# A helical minibinder on the acidic face of a DUF2283 protein

The surface covered by this binder was a set of strands and connecting loops on a DUF2283 domain-containing protein from Desulfofundulus. It was rich in aspartate and glutamate, with small hydrophobic patches in between. The 74-residue binder lay across it mainly with its first two helices. All structures and binding effects described here were computed, not measured.

Target sequence: MKITYDFEGDVLYILLREARPDDSFDINPGITAEVDENGELIGIEIVAARERGISLNDLHLENLPYLPASRAI

Starting binder: NEEEVREYVNRHIRGFKRKEKELHKNLKKKGKKISLEETVEYYNERVAKHFLQYFDDEELERFKKLKEKFLAEQ

Structure prediction before any mutation:
């Protein structure tokens, strides 16, 4: 799972799986679900993230499965 | 084939148009003096790379042409 944030554009992207994207659907204006060819969710894109009250400055991750391979958030 | 490439790129263009318009709207609300064309270029170069990395050369070329057409219609 990978979270990226573009500061200048205020766009947050949450990558759930690496897969070739096939289509997208708006959950709300500016919040988009991305799906693969089987309709399985691969990511979520959020425009105007800080204006919506979403910030990575105060990110909390609880009850993680502690795997030694990576510590990236 | 050409038809599969066209349909694939068209689905993505529709999605990008919606996101680009929302991004432009929110930037203008914040007082940014930015055109839709500048917003589209910014989105494609900085934000859309997660999707465009899966496009081959033919898909990228078609994507560019359709995006230019979109901007000309605005």
């Amino acid at each position: 799972m990978k979270i990226t944030y573009d500061f200048e554009g205020d766009v947050l992207y949450i990558l759930l799986r690496e897969a070739r994207p096939d289509d997208s659907f708006d959950i709300n204006p500016g919040i988009t679900a991305e799906v693969d060819e089987n309709g399985e969710l691969i990511g979520i894109e959020i425009v105007a993230a800080r204006e919506r009250g979403i910030s990575l400055n105060d990110l909390h991750l609880e009850n993680l499965p502690y795997l030694p391979a990576s510590r990236a958030i | 084939n050409e038809e599969e490439v066209r349909e694939y790129v068209n689905r993505h263009i529709r999605g990008f148009k919606r996101k680009e318009k929302e991004l432009h709207k929110n930037l203008k609300k914040k007082g940014k003096k930015i055109s839709l064309e500048e917003t589209v270029e910014y989105y494609n170069e900085r934000v859309a790379k997660h999707f465009l990395q899966y496009f081959d050369d033919e898909e990228l070329e078609r994507f560019k042409k359709l995006k230019e057409k979109f901007l000309a219609e605005q």

Each variant was made from the best design so far and compared with it. All replacements were in the binder.

## The target's R20 loop and neighboring strands

Y54K, in helix 2, ranked worse and was dropped. The tyrosine had rested against target A19, R20 and P21, hydrogen bonding to E18 and, through a backbone contact, to R20. The lysine variant could not be placed reliably on the target. A thin, flexible chain probably could not cover this loop as a flat ring did, and its charge may have been unwelcome beside target R20.

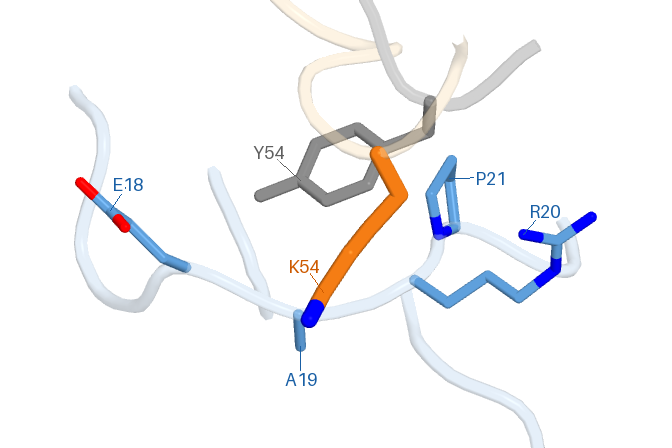
Y54K beside target E18, A19, R20 and P21, with the old side chain in gray, the new one in orange and target residues in blue. These views use one predicted model apiece and draw its polar contacts as dashes; the text counts only contacts that most of the models share.

K19R, in helix 1, was expected to enhance affinity and became the best design so far. Like the lysine, the arginine touched target T32 and formed salt bridges with E34 and E45, though it no longer packed against E45. Binder H12 also gained contact with target D22. Arginine spreads its charge over a broad group with several hydrogen bond donors, which may have suited the neighboring carboxylates better.

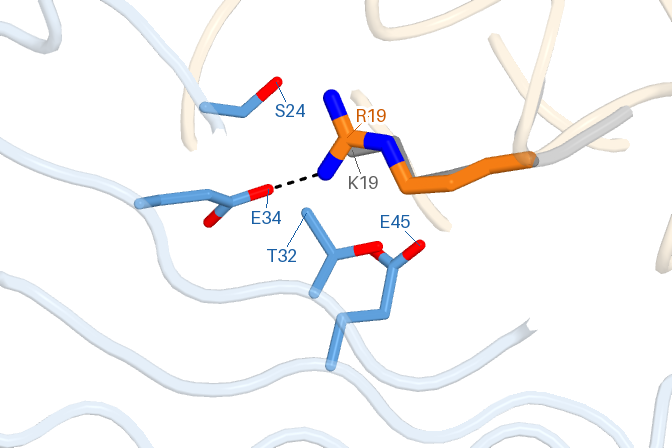
K19R with target S24, T32, E34 and E45.

The pair L27A and E59Q was predicted to destabilize the complex severely and was discarded. Binder L27, in helix 1, had only grazed target E8 and G9, while E59, in helix 3, had formed a salt bridge with target R20. No dependable binding geometry emerged. Neutralizing the glutamate could have been responsible, but so could shrinking a leucine that may have supported the binder's fold.

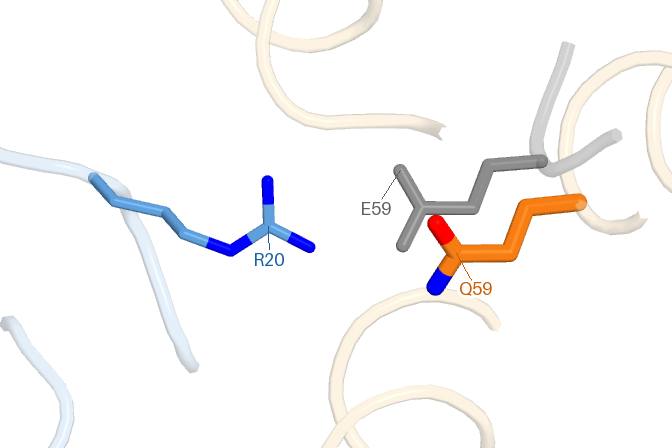
E59Q near target R20, overlaid on the earlier pose.

F51E, in helix 2, was predicted to be harmless but no improvement, so it was not kept. The phenylalanine had lain against target Y13, P21 and E34. Glutamate retained the P21 and E34 contacts but lost Y13 and brought its charge close to target E34 and E45. Binder H50 gained a hydrogen bond to target E34, perhaps in compensation, while H12 lost touch with target D22. The aromatic ring was apparently dispensable.

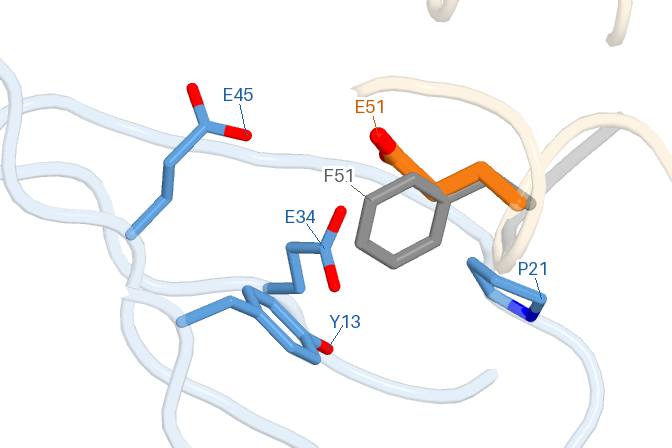
F51E among target Y13, P21, E34 and E45.

Together, V47I and F51D in helix 2 were predicted to be helpful, and both were carried forward. Isoleucine kept the valine's contact with target V11 and also reached D6. Aspartate gave up the ring's packing and sat near the like charge of target E34, and binder H12 again lost its contact with target D22. Fuller packing at position 47 was a plausible source of the gain, since the contacts offered no reason to favor aspartate, but neither replacement was tested alone.

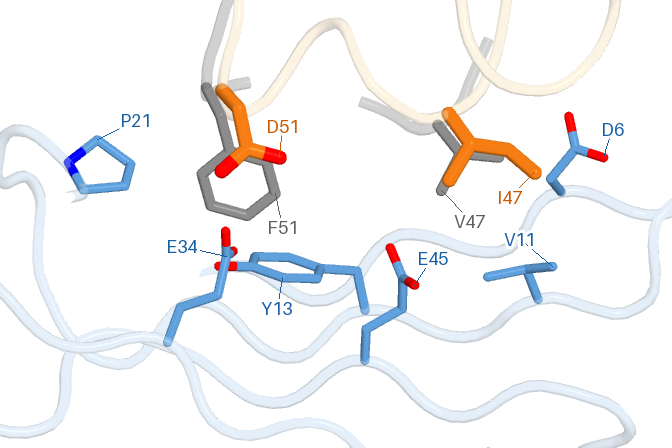
V47I and F51D with target D6, V11, Y13, P21, E34 and E45.

## From the D22 edge across the sheet to D10

Combining R11N with F55D ranked far worse, and neither was retained. Binder R11, in helix 1, had held target D22 by a salt bridge and a backbone hydrogen bond while leaning on D23. F55, in a binder loop, had merely brushed target R20. The variant's position on the target was uncertain. Exchanging a long cation for a short amide while adding an acid probably suited this negative surface poorly, although the two effects could not be separated.

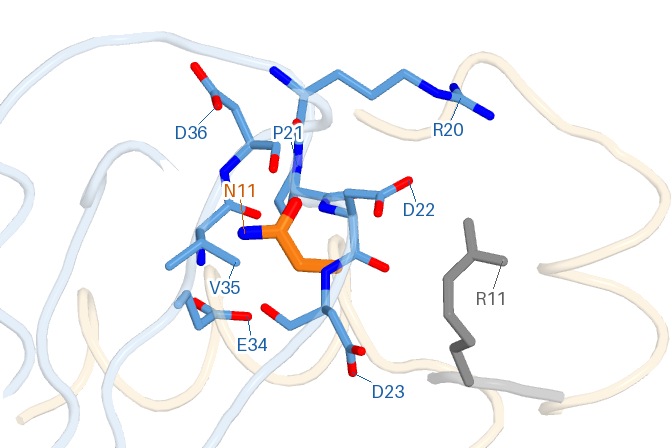
R11N near target R20, P21, D22, D23 and E34, overlaid on the earlier pose.

H50K, in helix 2, was expected to reduce affinity sharply and was set aside. In the best design so far, the histidine rested against target Y13. With lysine there, no trustworthy complex was obtained. Losing a ring-to-ring contact may have mattered in this setting, but the contacts did not explain so large a drop for a cation placed near target acids.

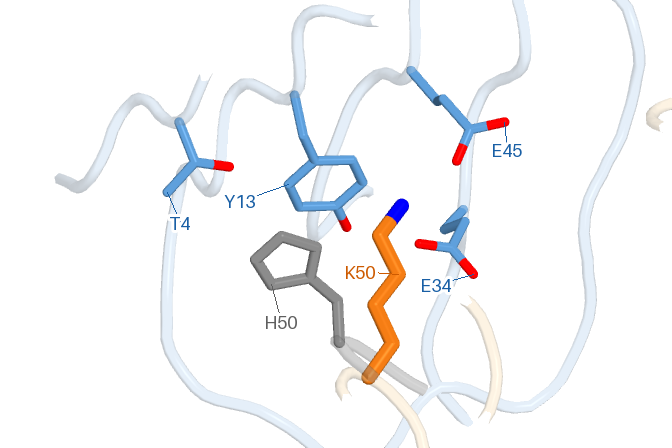
H50K with target T4, Y13, E34 and E45, overlaid on the earlier pose.

A variant carrying L27R and K30R, both in helix 1, was predicted to be very harmful and went no further. The leucine had sat at the fringe of target E8 and G9, and the lysine had paired with target D10. The arginine version had no well-defined placement. Extra positive charge was evidently not sufficient here. The bulkier groups may have fitted poorly, or the binder may have needed its leucine, which the earlier L27A variant had also lacked.

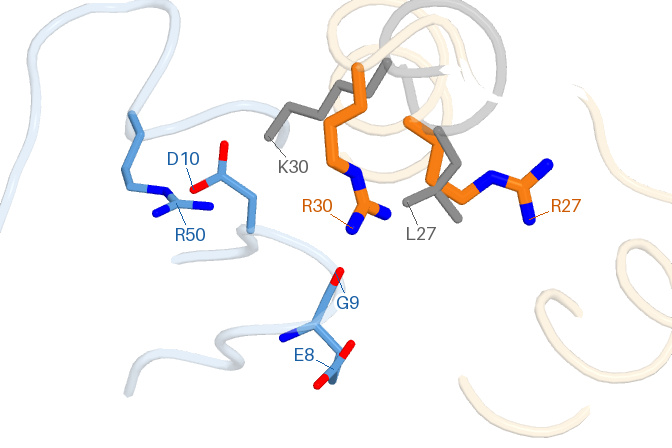
L27R and K30R near target E8, G9, D10 and R50, overlaid on the earlier pose.

With R19Q and K30Q, the design ranked much worse and was rejected. Binder R19 had bridged target E34 and E45, and K30 had paired with target D10. The model could not settle on a bound arrangement. Glutamine can donate hydrogen bonds but has no charge, so the loss of attraction at separate points along helix 1 was a likely cause, with each replacement's share unknown.

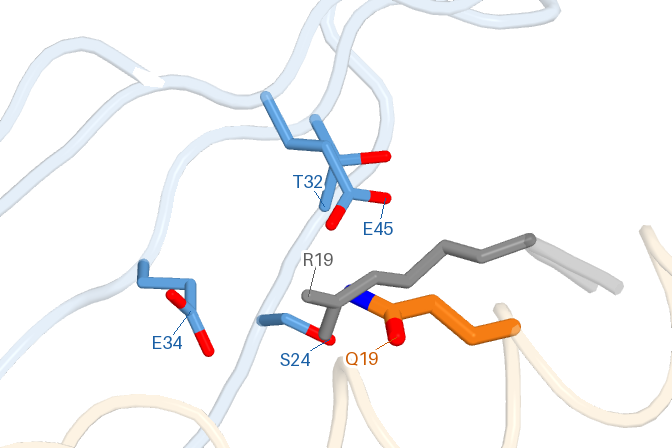
R19Q with target S24, T32, E34 and E45, overlaid on the earlier pose.

## Around target D6, G9 and A48

L23F, in helix 1, was predicted to destabilize the complex greatly, so leucine stayed. It had nestled against target G9, where the absence of a side chain lets a partner approach the backbone closely. The phenylalanine variant gave no reliable docking geometry. A larger, rigid ring may have been hard to fit without disturbing its neighbors.

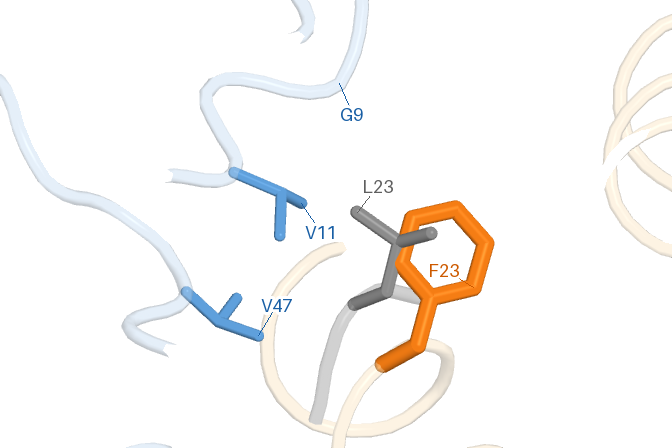
L23F near target G9, V11 and V47, overlaid on the earlier pose.

A steep reduction in affinity was expected for R46F, in helix 2, and it was abandoned. The arginine had formed a salt bridge with target D6, and the variant's binding mode was left unresolved. Phenylalanine offers a carboxylate neither a positive charge nor a hydrogen bond donor, which probably made it a poor partner.

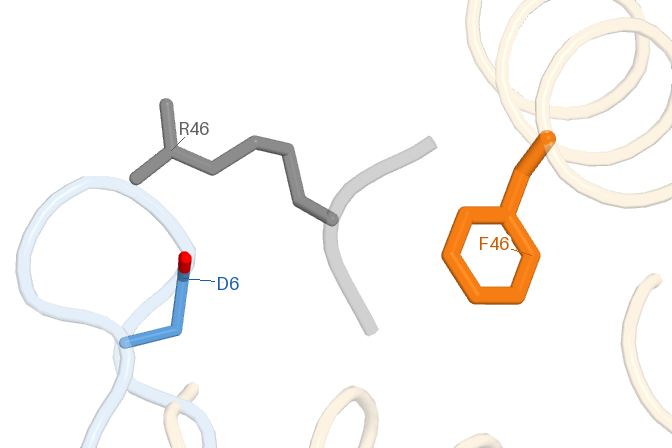
R46F beside target D6, overlaid on the earlier pose.

L23Y with I47N ranked worse and was not adopted. Tyrosine kept the leucine's contact with target G9 and added V11, asparagine still touched V11, and both new side chains hydrogen bonded to target D6. Elsewhere, binder R19 gained packing with target E45, E22 with target V47, and N26 a hydrogen bond to the backbone of target G9.

However, binder Y42 lost its packing and hydrogen bond with target D6, along with its hydrogen bond to the G9 backbone. The newcomers seemed to have displaced an established partner, and position 47 had also become less hydrophobic. New hydrogen bonds need not be a net gain.

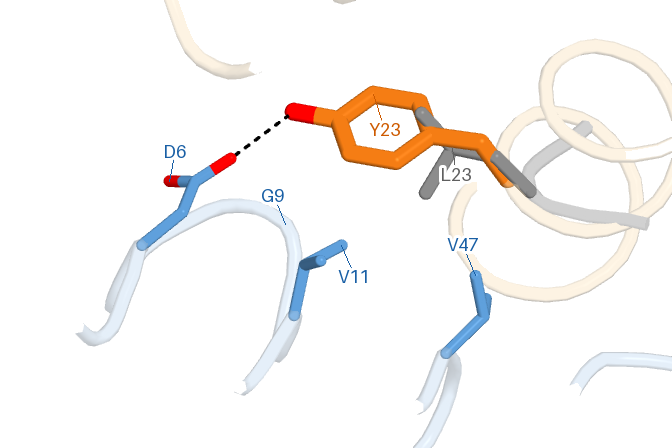
L23Y with target D6, G9, V11 and V47.

N26D in helix 1 plus D51E in helix 2 was predicted to be strongly harmful, and both were dropped. Binder N26 had touched target A48, and D51 had been close to target E34. No credible pose was found. Glutamate at binder position 51 had been tolerated earlier, which cast some suspicion on the new charge at 26, not far from target D10. That tolerance, though, had been seen with valine at binder position 47.

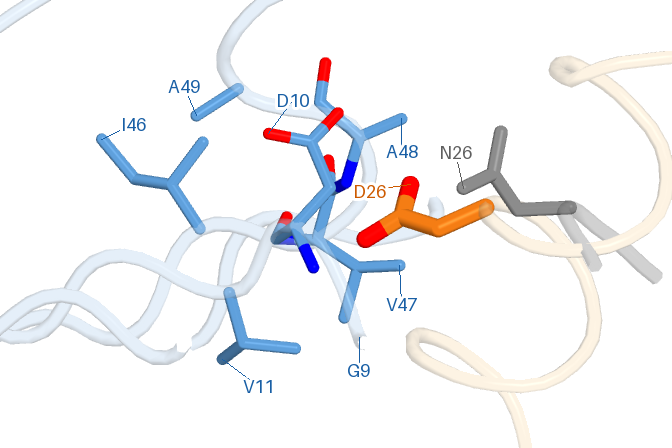
N26D near target G9, D10, V11, V47 and A48, overlaid on the earlier pose.

On its own, N26M ranked far worse and was not kept. Methionine made no persistent contact with the target, whereas asparagine had rested against A48. Farther along the helix, binder R18 lost a hydrogen bond to target S24. This suggested that a compact, neutral side chain helped seat helix 1, although the lost contacts seemed modest for such a large effect.

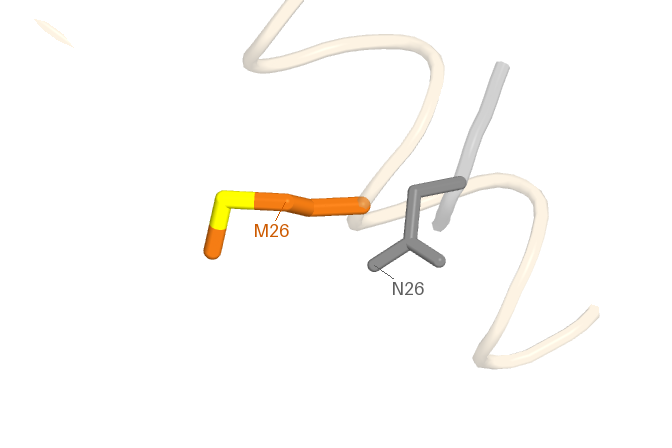
N26M, with the old binder overlaid on the new pose and no target residue close enough to draw.

## Target P21, the E45 patch and the interface rim

H12M and H50K together were predicted to stabilize the complex, giving a new best design so far. Methionine, in helix 1, kept the histidine's packing against target P21 but gave up its hydrogen bond to that residue's backbone. Lysine still lay against target Y13 and added a salt bridge to E45.

H50K alone had fared very badly in the same parent design, so the difference between those variants came from H12M. A flexible hydrophobic chain against the proline may have let the helices settle where lysine could reach its partner. Whether methionine would have helped without the lysine remained unknown.

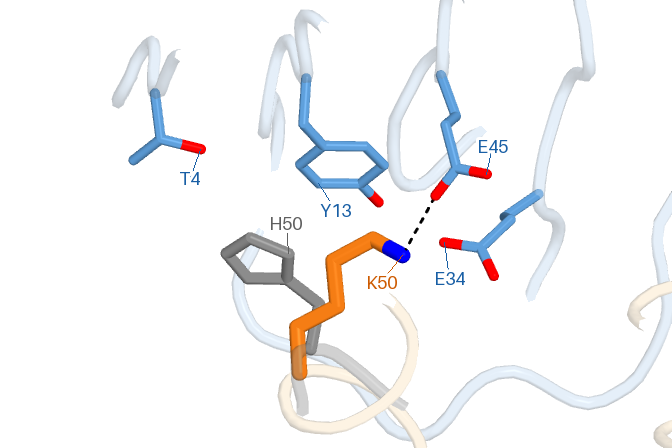
H50K with target T4, Y13, E34 and E45.

K29R, in helix 1, left predicted affinity essentially unchanged, and lysine was retained. Neither side chain made lasting contact with the target. The same exchange that had helped at position 19 presumably did little here because it had no acidic partner to engage.

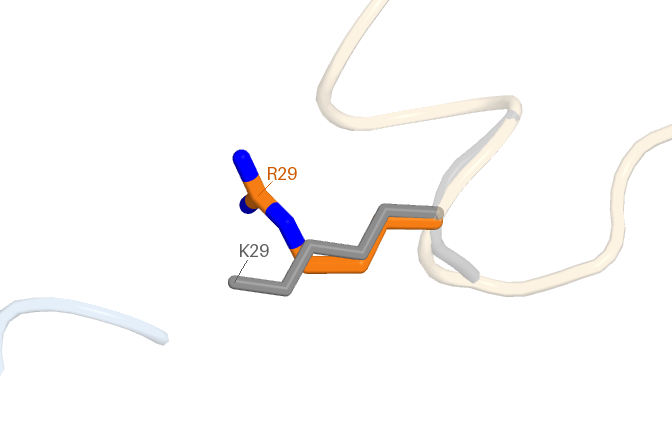
K29R, with no target residue close enough to draw.

R19Q, this time alone, was expected to reduce affinity drastically and was rejected. The arginine had touched target T32 and formed salt bridges with E34 and E45, while the glutamine variant could not be positioned with any certainty. Lysine had worked here, arginine had ranked better, and both glutamine variants had ranked far worse, pointing to a need for positive charge.

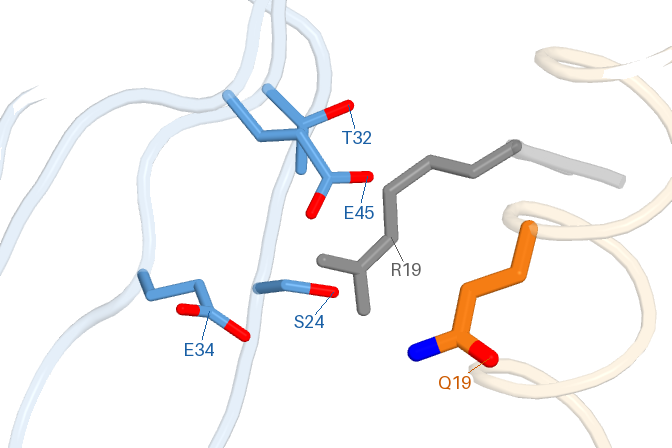
R19Q with target S24, T32, E34 and E45, overlaid on the earlier pose.

## The whole interface

The best design overall carried H12M, K19R, V47I, H50K and F51D. It ranked far better than the starting binder, and its interface was modelled with confidence.

Final binder: NEEEVREYVNRMIRGFKRREKELHKNLKKKGKKISLEETVEYYNERIAKKDLQYFDDEELERFKKLKEKFLAEQ

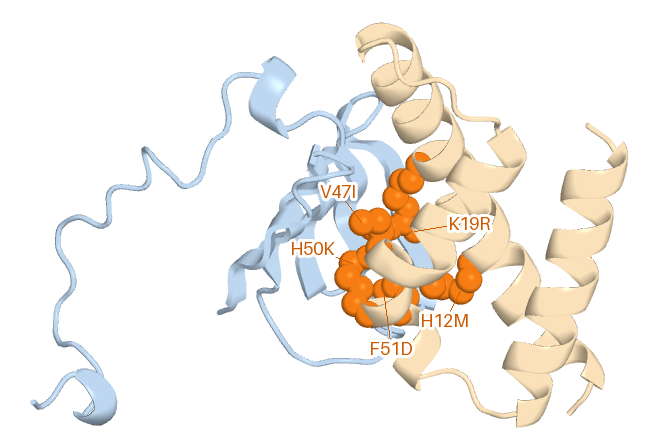
The final complex, with the target in pale blue, the binder in pale orange and side chains that differ from the start as orange spheres.

The predictions favored positive charges placed directly against the target's acids. The clearest cases were binder R19 at target E34 and E45, and R46 at target D6. K50 reached target E45 too, but was favored only in the company of M12. Binder R11 at target D22, K30 at target D10 and the oppositely charged E59 at target R20 also looked worth preserving, though they were changed only in pairs.

Between the charges, the predictions favored close-fitting side chains: aromatic Y54 over the target's R20 loop, hydrophobic M12 against target P21, leucine at 23 against target G9, and compact N26 against target A48. Isoleucine at 47 suited target V11, in combination with D51. Position 51 did not need a ring, and position 29 accepted either lysine or arginine.

The changes to avoid, by these predictions, were neutralizing the salt bridges, putting aromatic bulk at 23, replacing N26, and adding polar groups that competed with binder Y42 for target D6.